The binder covered a mixed surface on its target, a Knr4/Smi1-like domain-containing protein from Flavobacteriaceae: exposed strands, a helical stretch rich in aromatic side chains, and loops carrying acidic groups. An 88-residue minibinder, it met this surface with an arginine-rich first helix, a long loop and part of its second helix. All structures and effects described here were computed by a prediction model, not measured, and real binding may differ.

Target sequence: MKMPNKIVIQNPNPFSQNEITKLENLTGLTFTLELSTFFKNYAGGKPTIDGKDCQIDIIYQDGWKSSNVLVEIASFLSIQDSWQYISYLQEFRDHFEIPDRYVQVEKLIPIIKLMNATVYYATEGMHAGKIYYVDNGDFGILKISNSLDEFFNKLSPK

Starting binder: SRRERIRRLARRFRRFRRDFLRFLQERGEEFEYPEEEPPPKSLEEVLEVLAFRFRYYAPVFERFREEVPEEIRRQFEEIRRMLEELRR

Each design was made from the parent sequence, meaning the best one found up to that point, and compared with it. Mutations were carried forward only where stated.

## Design 1: E32G

Binder loop residue Glu32 only grazed target Lys158. With glycine in its place, predicted affinity was lower. Gly32 had no stable partner, and contacts with target Asp62 and Ala74 disappeared elsewhere, perhaps because glycine made the loop more flexible.

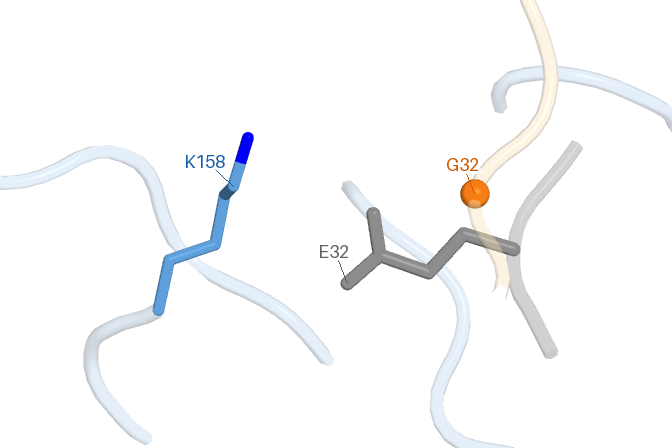
E32G near target Lys158, with the old side chain in gray, the new residue in orange and the target in blue. Here and below, any dashes link polar atoms that lie close in one sampled model; the text follows the consensus of the predictions, so the two can differ.

## Design 2: R7K, Y33Q, P39R, L50R

Binder Arg7, Tyr33 and Leu50 lay against target His95, Asn116 and Gly137, respectively, while Pro39 nestled among target Tyr85, Tyr88 and Asn136. The design scored far below the parent sequence.

Lys7 kept its partner, Gln33 moved to target Met115, and both new arginines formed hydrogen bonds, though Arg39 lost target Tyr88. Those bonds may not have repaid the cost of putting charges where nonpolar side chains had fitted.

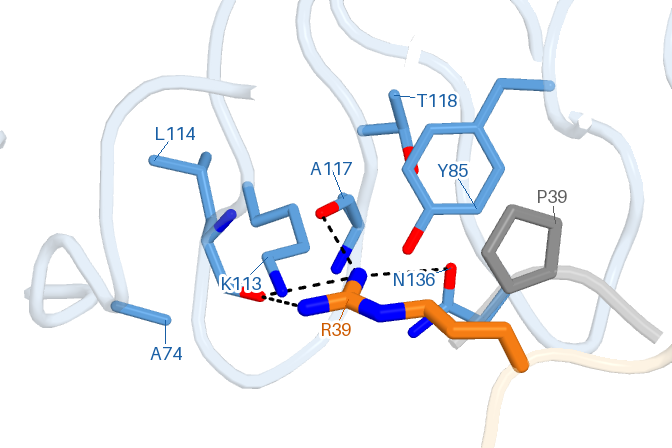
P39R among target Tyr85, Lys113, Leu114, Ala117 and Asn136.

## Design 3: K41T

Lys41, in the binder loop, rested on target Gln84. Threonine was predicted to be severely damaging. It kept that contact, but the distant salt bridge from binder Arg18 to target Asp62 was lost. A branched side chain may have altered the loop's shape; the local contacts did not explain so large a drop.

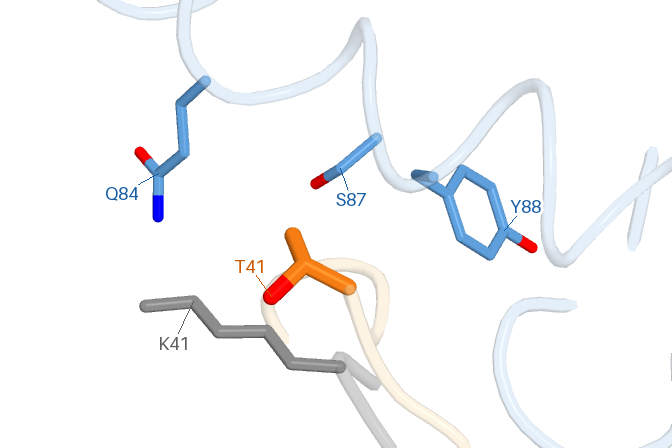
K41T beside target Gln84, Ser87 and Tyr88.

## Design 4: Y33P, P40G, K41L, L83F

In the binder loop, Tyr33 touched target Asn116, Pro40 met target Tyr88 and Asn136, and Lys41 met target Gln84. Leu83, in the third helix, had no lasting contact. This design underperformed heavily in silico and could not be placed reliably on the target. Adding one proline while replacing another with glycine may have reshaped the loop.

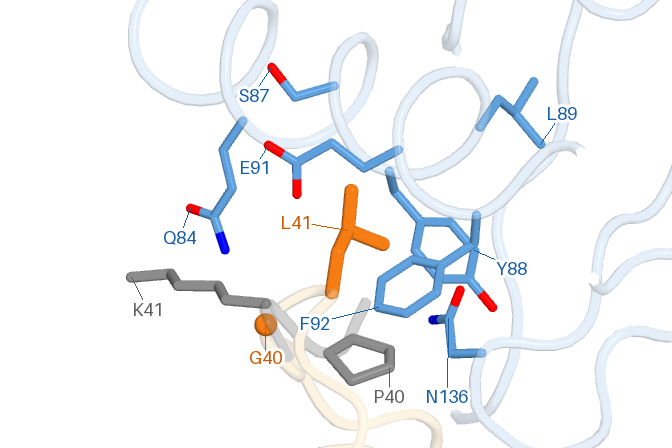
K41L and P40G laid onto the parent's pose, near target Gln84, Tyr88 and Asn136.

## Design 5: R17K

Arg17, on the binder's first helix, hydrogen-bonded to target Tyr60 and Tyr133 and formed salt bridges with target Asp135 and Asp138. Predicted affinity was higher with lysine, and R17K entered the parent sequence.

Lys17 kept both salt bridges and leaned against target Tyr60, while binder Arg7 gained a hydrogen bond to the backbone of target Asp94. Lysine's compact charged tip probably suited the acidic pair better than arginine's broad guanidinium group.

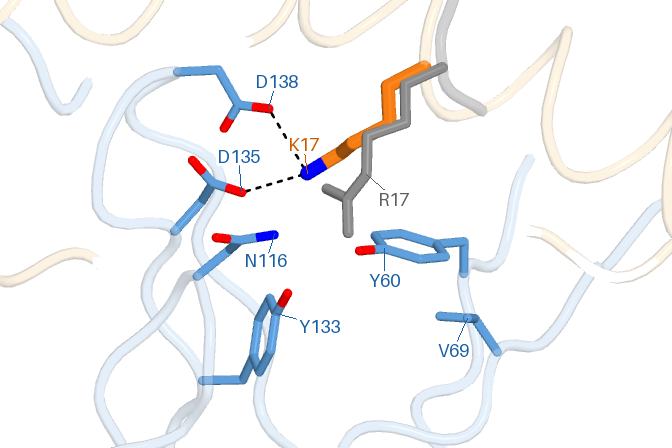
R17K among target Tyr60, Tyr133, Asp135 and Asp138.

## Design 6: L21F, R22Q, E29Y

Binder Arg22 lay along target Lys65 and Ser67, whereas Leu21 and Glu29 had no consistent partners in this parent sequence. The mutations were predicted to be tolerated, with no clear gain, and were not kept. Phe21 reached target Val69, Gln22 retained only target Ser67, and Tyr29 stayed free, so gains and losses may have cancelled.

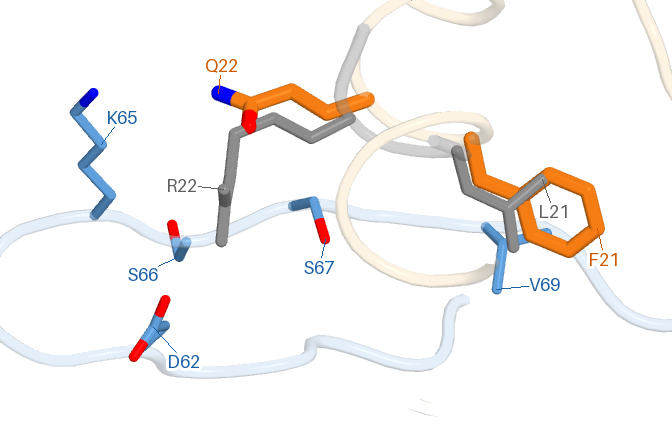
R22Q and L21F near target Lys65, Ser67 and Val69.

## Design 7: L21F

Here binder Leu21, still without a firm contact, was mutated alone. The design scored level with the parent sequence, which stayed unchanged. Phe21 touched target Tyr60 and Val69, chemically reasonable neighbours for an aromatic ring, but the added contact brought no evident benefit by itself.

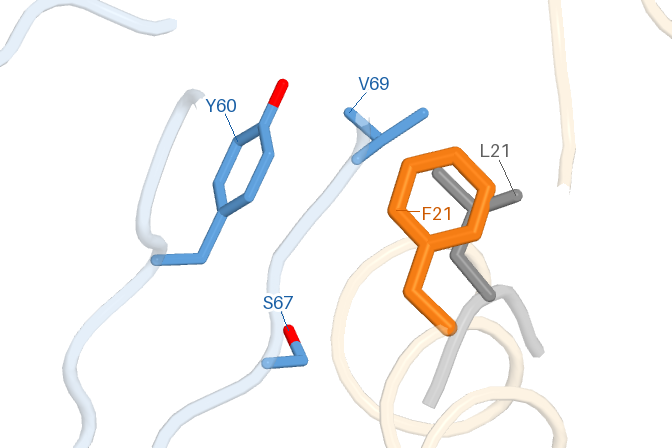
L21F beside target Tyr60, Ser67 and Val69.

## Design 8: E30N, E35R, K41Q

Within the binder loop, Glu30 had no regular partner, Glu35 brushed target Met115, and Lys41 rested on target Gln84. The design outperformed the parent sequence in silico, and all three mutations were carried forward.

The new residues made much the same contacts, and binder Glu36 lost its salt bridge to target Lys113, so the contacts did not explain the gain. Removing two glutamates may have made the loop more compatible with the target's acidic patches.

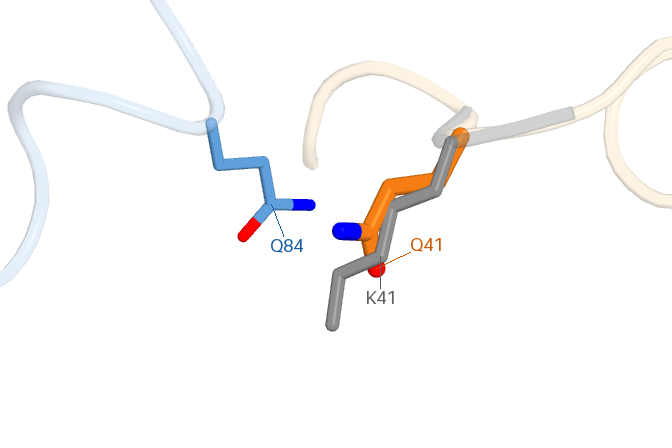
K41Q next to target Gln84.

## Design 9: R14N, E37S, L50R

Binder Arg14 paired with target Glu97 and hydrogen-bonded to the backbone of target Asp138. Glu37 used its backbone to bond with target Met115 and Asn136, and Leu50 covered target Gly137 and Asp138. Predicted affinity was far lower, and no dependable binding arrangement emerged. Losing the salt bridge and putting a charge at position 50 were both plausible causes.

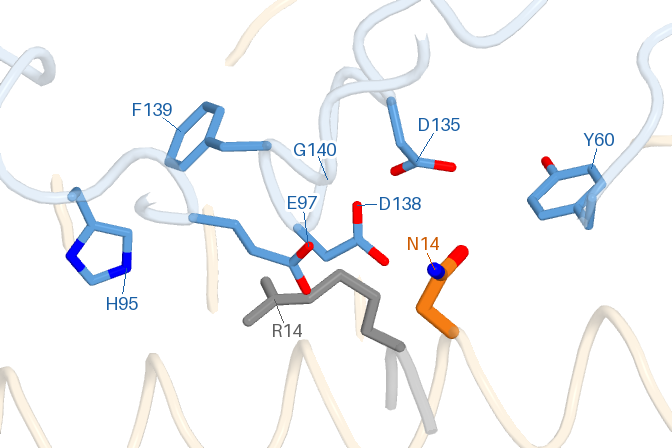
R14N near target Glu97, Asp138 and Phe139.

## Design 10: R35T, E37F, P40G

Binder Arg35 skimmed target Met115, the Glu37 backbone bonded to target Met115 and Asn136, and Pro40 sat against target Tyr88 and Asn136. The variant was expected to be a much weaker binder.

Thr35 remained peripheral, Phe37 lost the backbone bond to target Met115, and Gly40 hardly reached the proline's former partners. Together, the changes probably loosened the loop's hold.

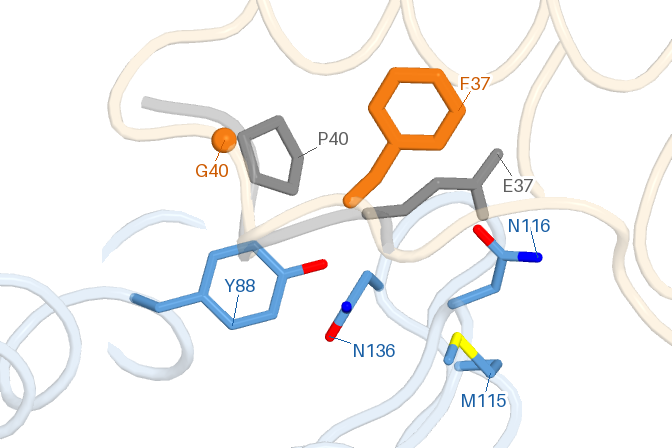
E37F and P40G with target Tyr88, Met115, Asn116 and Asn136.

## Design 11: P40L

This mutation isolated binder Pro40, the neighbour of target Tyr88 and Asn136. The design scored far below the parent sequence. Yet Leu40 kept both partners and added target Phe139, so lost packing was not the explanation. Proline restricts its own backbone and may have held the loop in a shape ready for binding, which a larger hydrophobic side chain could not do.

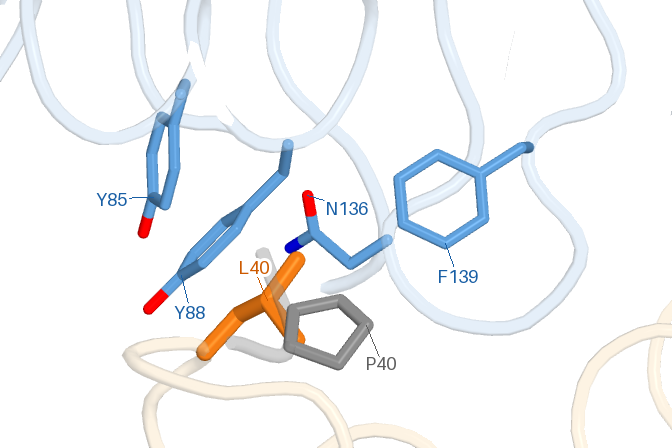
P40L among target Tyr85, Tyr88, Asn136 and Phe139.

## Design 12: R18V, L21F, P59R, F64Y

In this parent sequence, binder Arg18 only brushed target Ser67 and Leu21 touched target Val69. Pro59 and Phe64, in the binder's second helix, made no sustained contact. The combination was predicted to be advantageous, and all four mutations were kept.

Val18 settled against target Tyr60, Asp62, Lys65 and Ser66, its backbone bonding to target Ser67. Phe21 met target Tyr60 and Val69, and binder Asp19 gained a salt bridge to target Lys65. Since L21F alone had been neutral earlier, the short valine may have helped by letting the helix sit closer. Binder Arg59 and Tyr64 stayed off the interface but could have contributed through the fold.

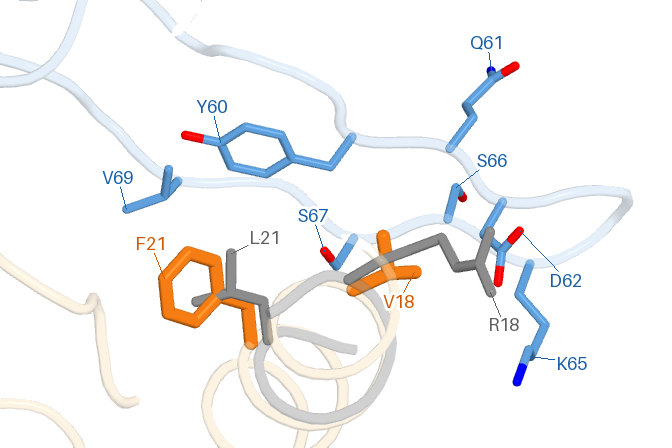
R18V and L21F against target Tyr60, Asp62, Lys65, Ser66, Ser67 and Val69.

## Design 13: R14P, E36R, P38E, V49I

Binder Arg14 and Glu36 formed salt bridges with target Glu97 and Lys113, respectively, while Pro38 and Val49 lay loosely near target Asn136. In silico, the design underperformed by a wide margin.

The binder shifted and both bridges vanished. Pro14 retained only target Gly140, Arg36 turned to target Asn136, Glu38 stayed marginal, and Ile49 touched target Gly137. A proline within a helix and a charge reversal near a lysine were both likely liabilities.

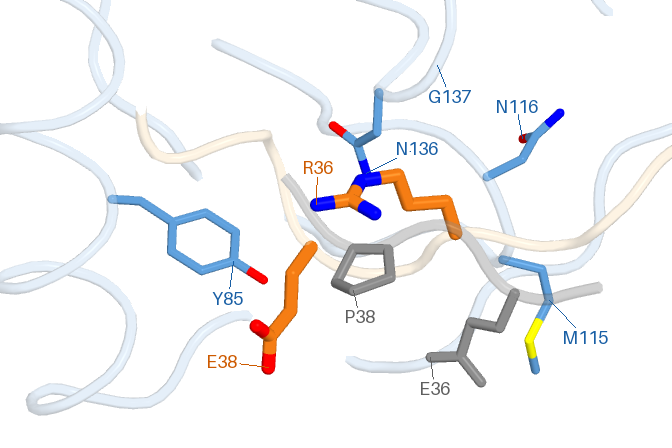
E36R and P38E near target Tyr85, Met115 and Asn136, with the parent binder laid onto the new pose.

## Design 14: R3L, N30T, P40E

Binder Arg3 engaged target Glu91, Asp94 and His95, Asn30 bonded to the backbone of target Leu70, and Pro40 met target Tyr88 and Asn136. These mutations were predicted to be highly damaging, and the binder's position became uncertain. Replacing Pro40 may have been enough, although leucine also could not reproduce the salt bridge of Arg3.

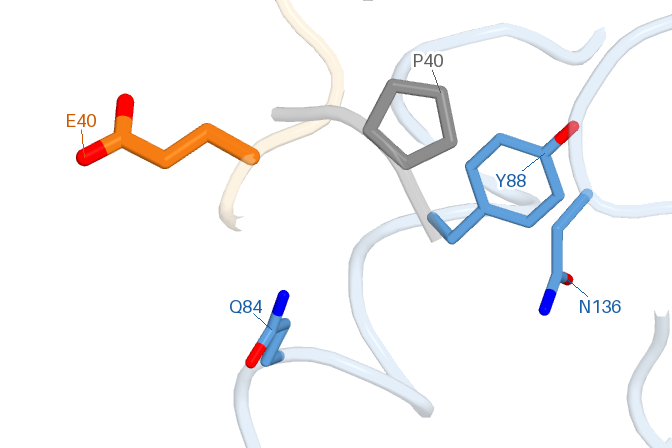
P40E laid onto the parent's pose, beside target Gln84, Tyr88 and Asn136.

## Design 15: R3H, A10N, S42F

Binder Arg3 paired with target Asp94, Ala10 fitted against target Asp138 and Phe139, and Ser42 lightly touched target Phe92. Predicted affinity was much lower, with no trustworthy placement from which to read contacts. Asparagine may have crowded the alanine's niche, and histidine, being mostly uncharged, was probably a poor substitute for arginine.

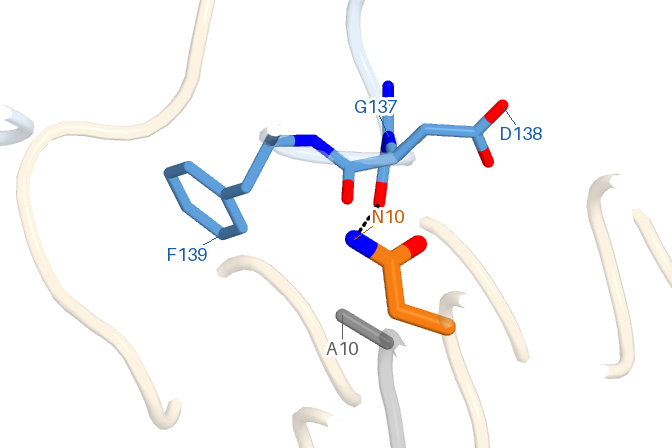
A10N beside target Gly137, Asp138 and Phe139.

## Design 16: V18P, Y33E, P40A

Binder Val18 lay on the target strands around Tyr60 and Ser66, Tyr33 hydrogen-bonded to target Tyr60 and Asn116, and Pro40 rested on target Tyr88 and Asn136. The design scored below the parent sequence.

Pro18 kept only target Tyr60 and Ser67, Glu33 lost the bond to target Tyr60, and Ala40 exchanged target Tyr88 for Phe139 while bonding to the backbone of target Asn136. Sparser packing on the strands and a less constrained loop could both have contributed.

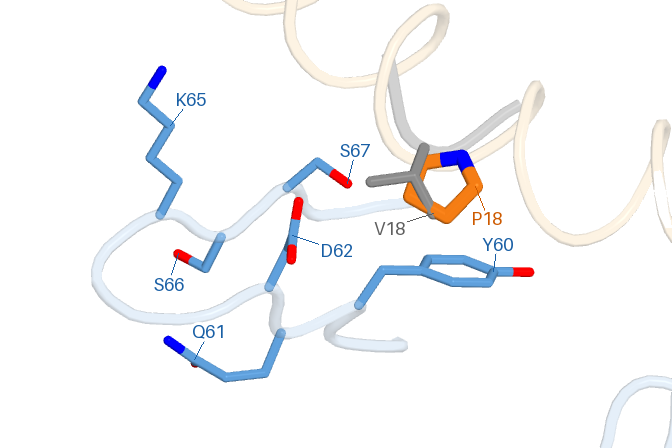
V18P near target Tyr60, Asp62, Lys65 and Ser67.

## Design 17: V18Y, P40F, V46Q, F61L

Binder Val18 occupied its site beside target Tyr60, Pro40 adjoined target Tyr88 and Asn136, and Val46 contacted target Phe92 and Phe139. Binder Phe61 had no stable partner. The result was expected to be a far weaker binder.

Tyr18 touched only target Tyr60, suggesting it was too bulky for the site. Phe40 moved to target Glu91, Phe92 and Phe139, while polar Gln46 left the two rings for target Gly137. Leu61 stayed uninvolved, and no single mutation could be assigned the loss.

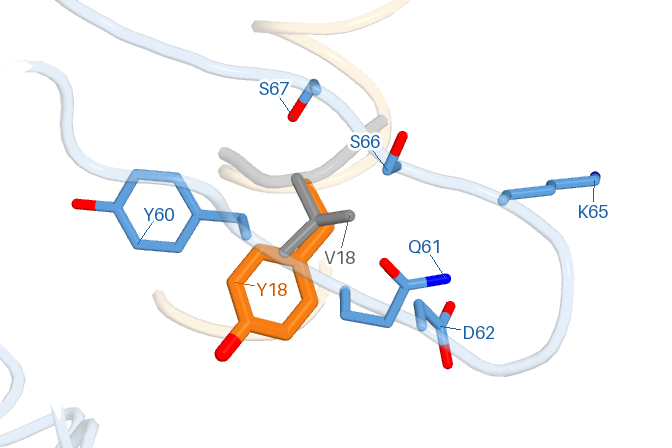
V18Y near target Tyr60, Asp62, Lys65 and Ser67.

## What the predictions favored

Design 12 was the best overall, with predicted affinity far higher than at the start and a confidently modelled interface. It carried R17K, R18V, L21F, E30N, E35R, K41Q, P59R and F64Y.

Its sequence: SRRERIRRLARRFRRFKVDFFRFLQERGENFEYPREEPPPQSLEEVLEVLAFRFRYYARVFERYREEVPEEIRRQFEEIRRMLEELRR

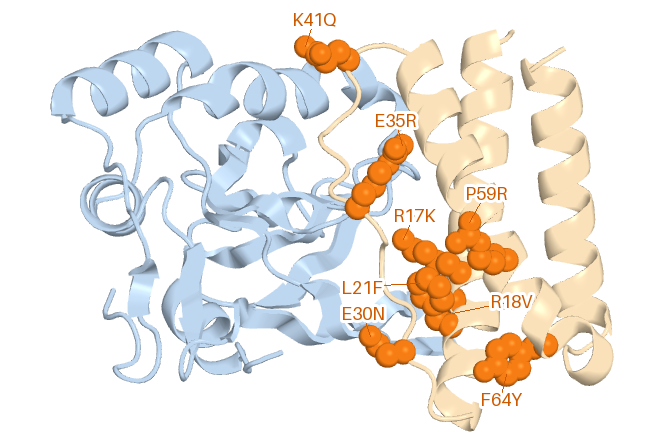
The whole final complex, with the target in pale blue, the binder in pale orange and side chains that differ from the start as orange spheres.

Along the binder's first helix, the predictions favored positive charges facing the target's acidic groups: arginines at positions 3, 7, 11 and 14 near target Asp94 and Glu97, and Lys17 at target Asp135 and Asp138, a pair also held by Arg53 from the second helix. R17K was the only gain isolated by a single mutation. Compact Ala10 and Val18 supplied close packing, while an aromatic ring at position 21 was tolerated without a demonstrated benefit of its own.

In the binder loop, the favored pattern was Pro39 and Pro40 against target Tyr88 and Asn136, backbone hydrogen bonds from position 37, and glutamine or lysine rather than threonine at 41. Nonpolar Leu43, Val46 and Leu50 completed the interface over target Phe92 and the target loop from Gly137 to Phe139.

The predictions argued most consistently against replacing binder Pro40, even when the substitute added contacts. On the weaker evidence of combined mutations, they also disfavored removing Arg3 or Arg14, placing proline in the first helix, enlarging Ala10 or Val18, and putting polar or charged side chains at binder positions 39, 46 and 50.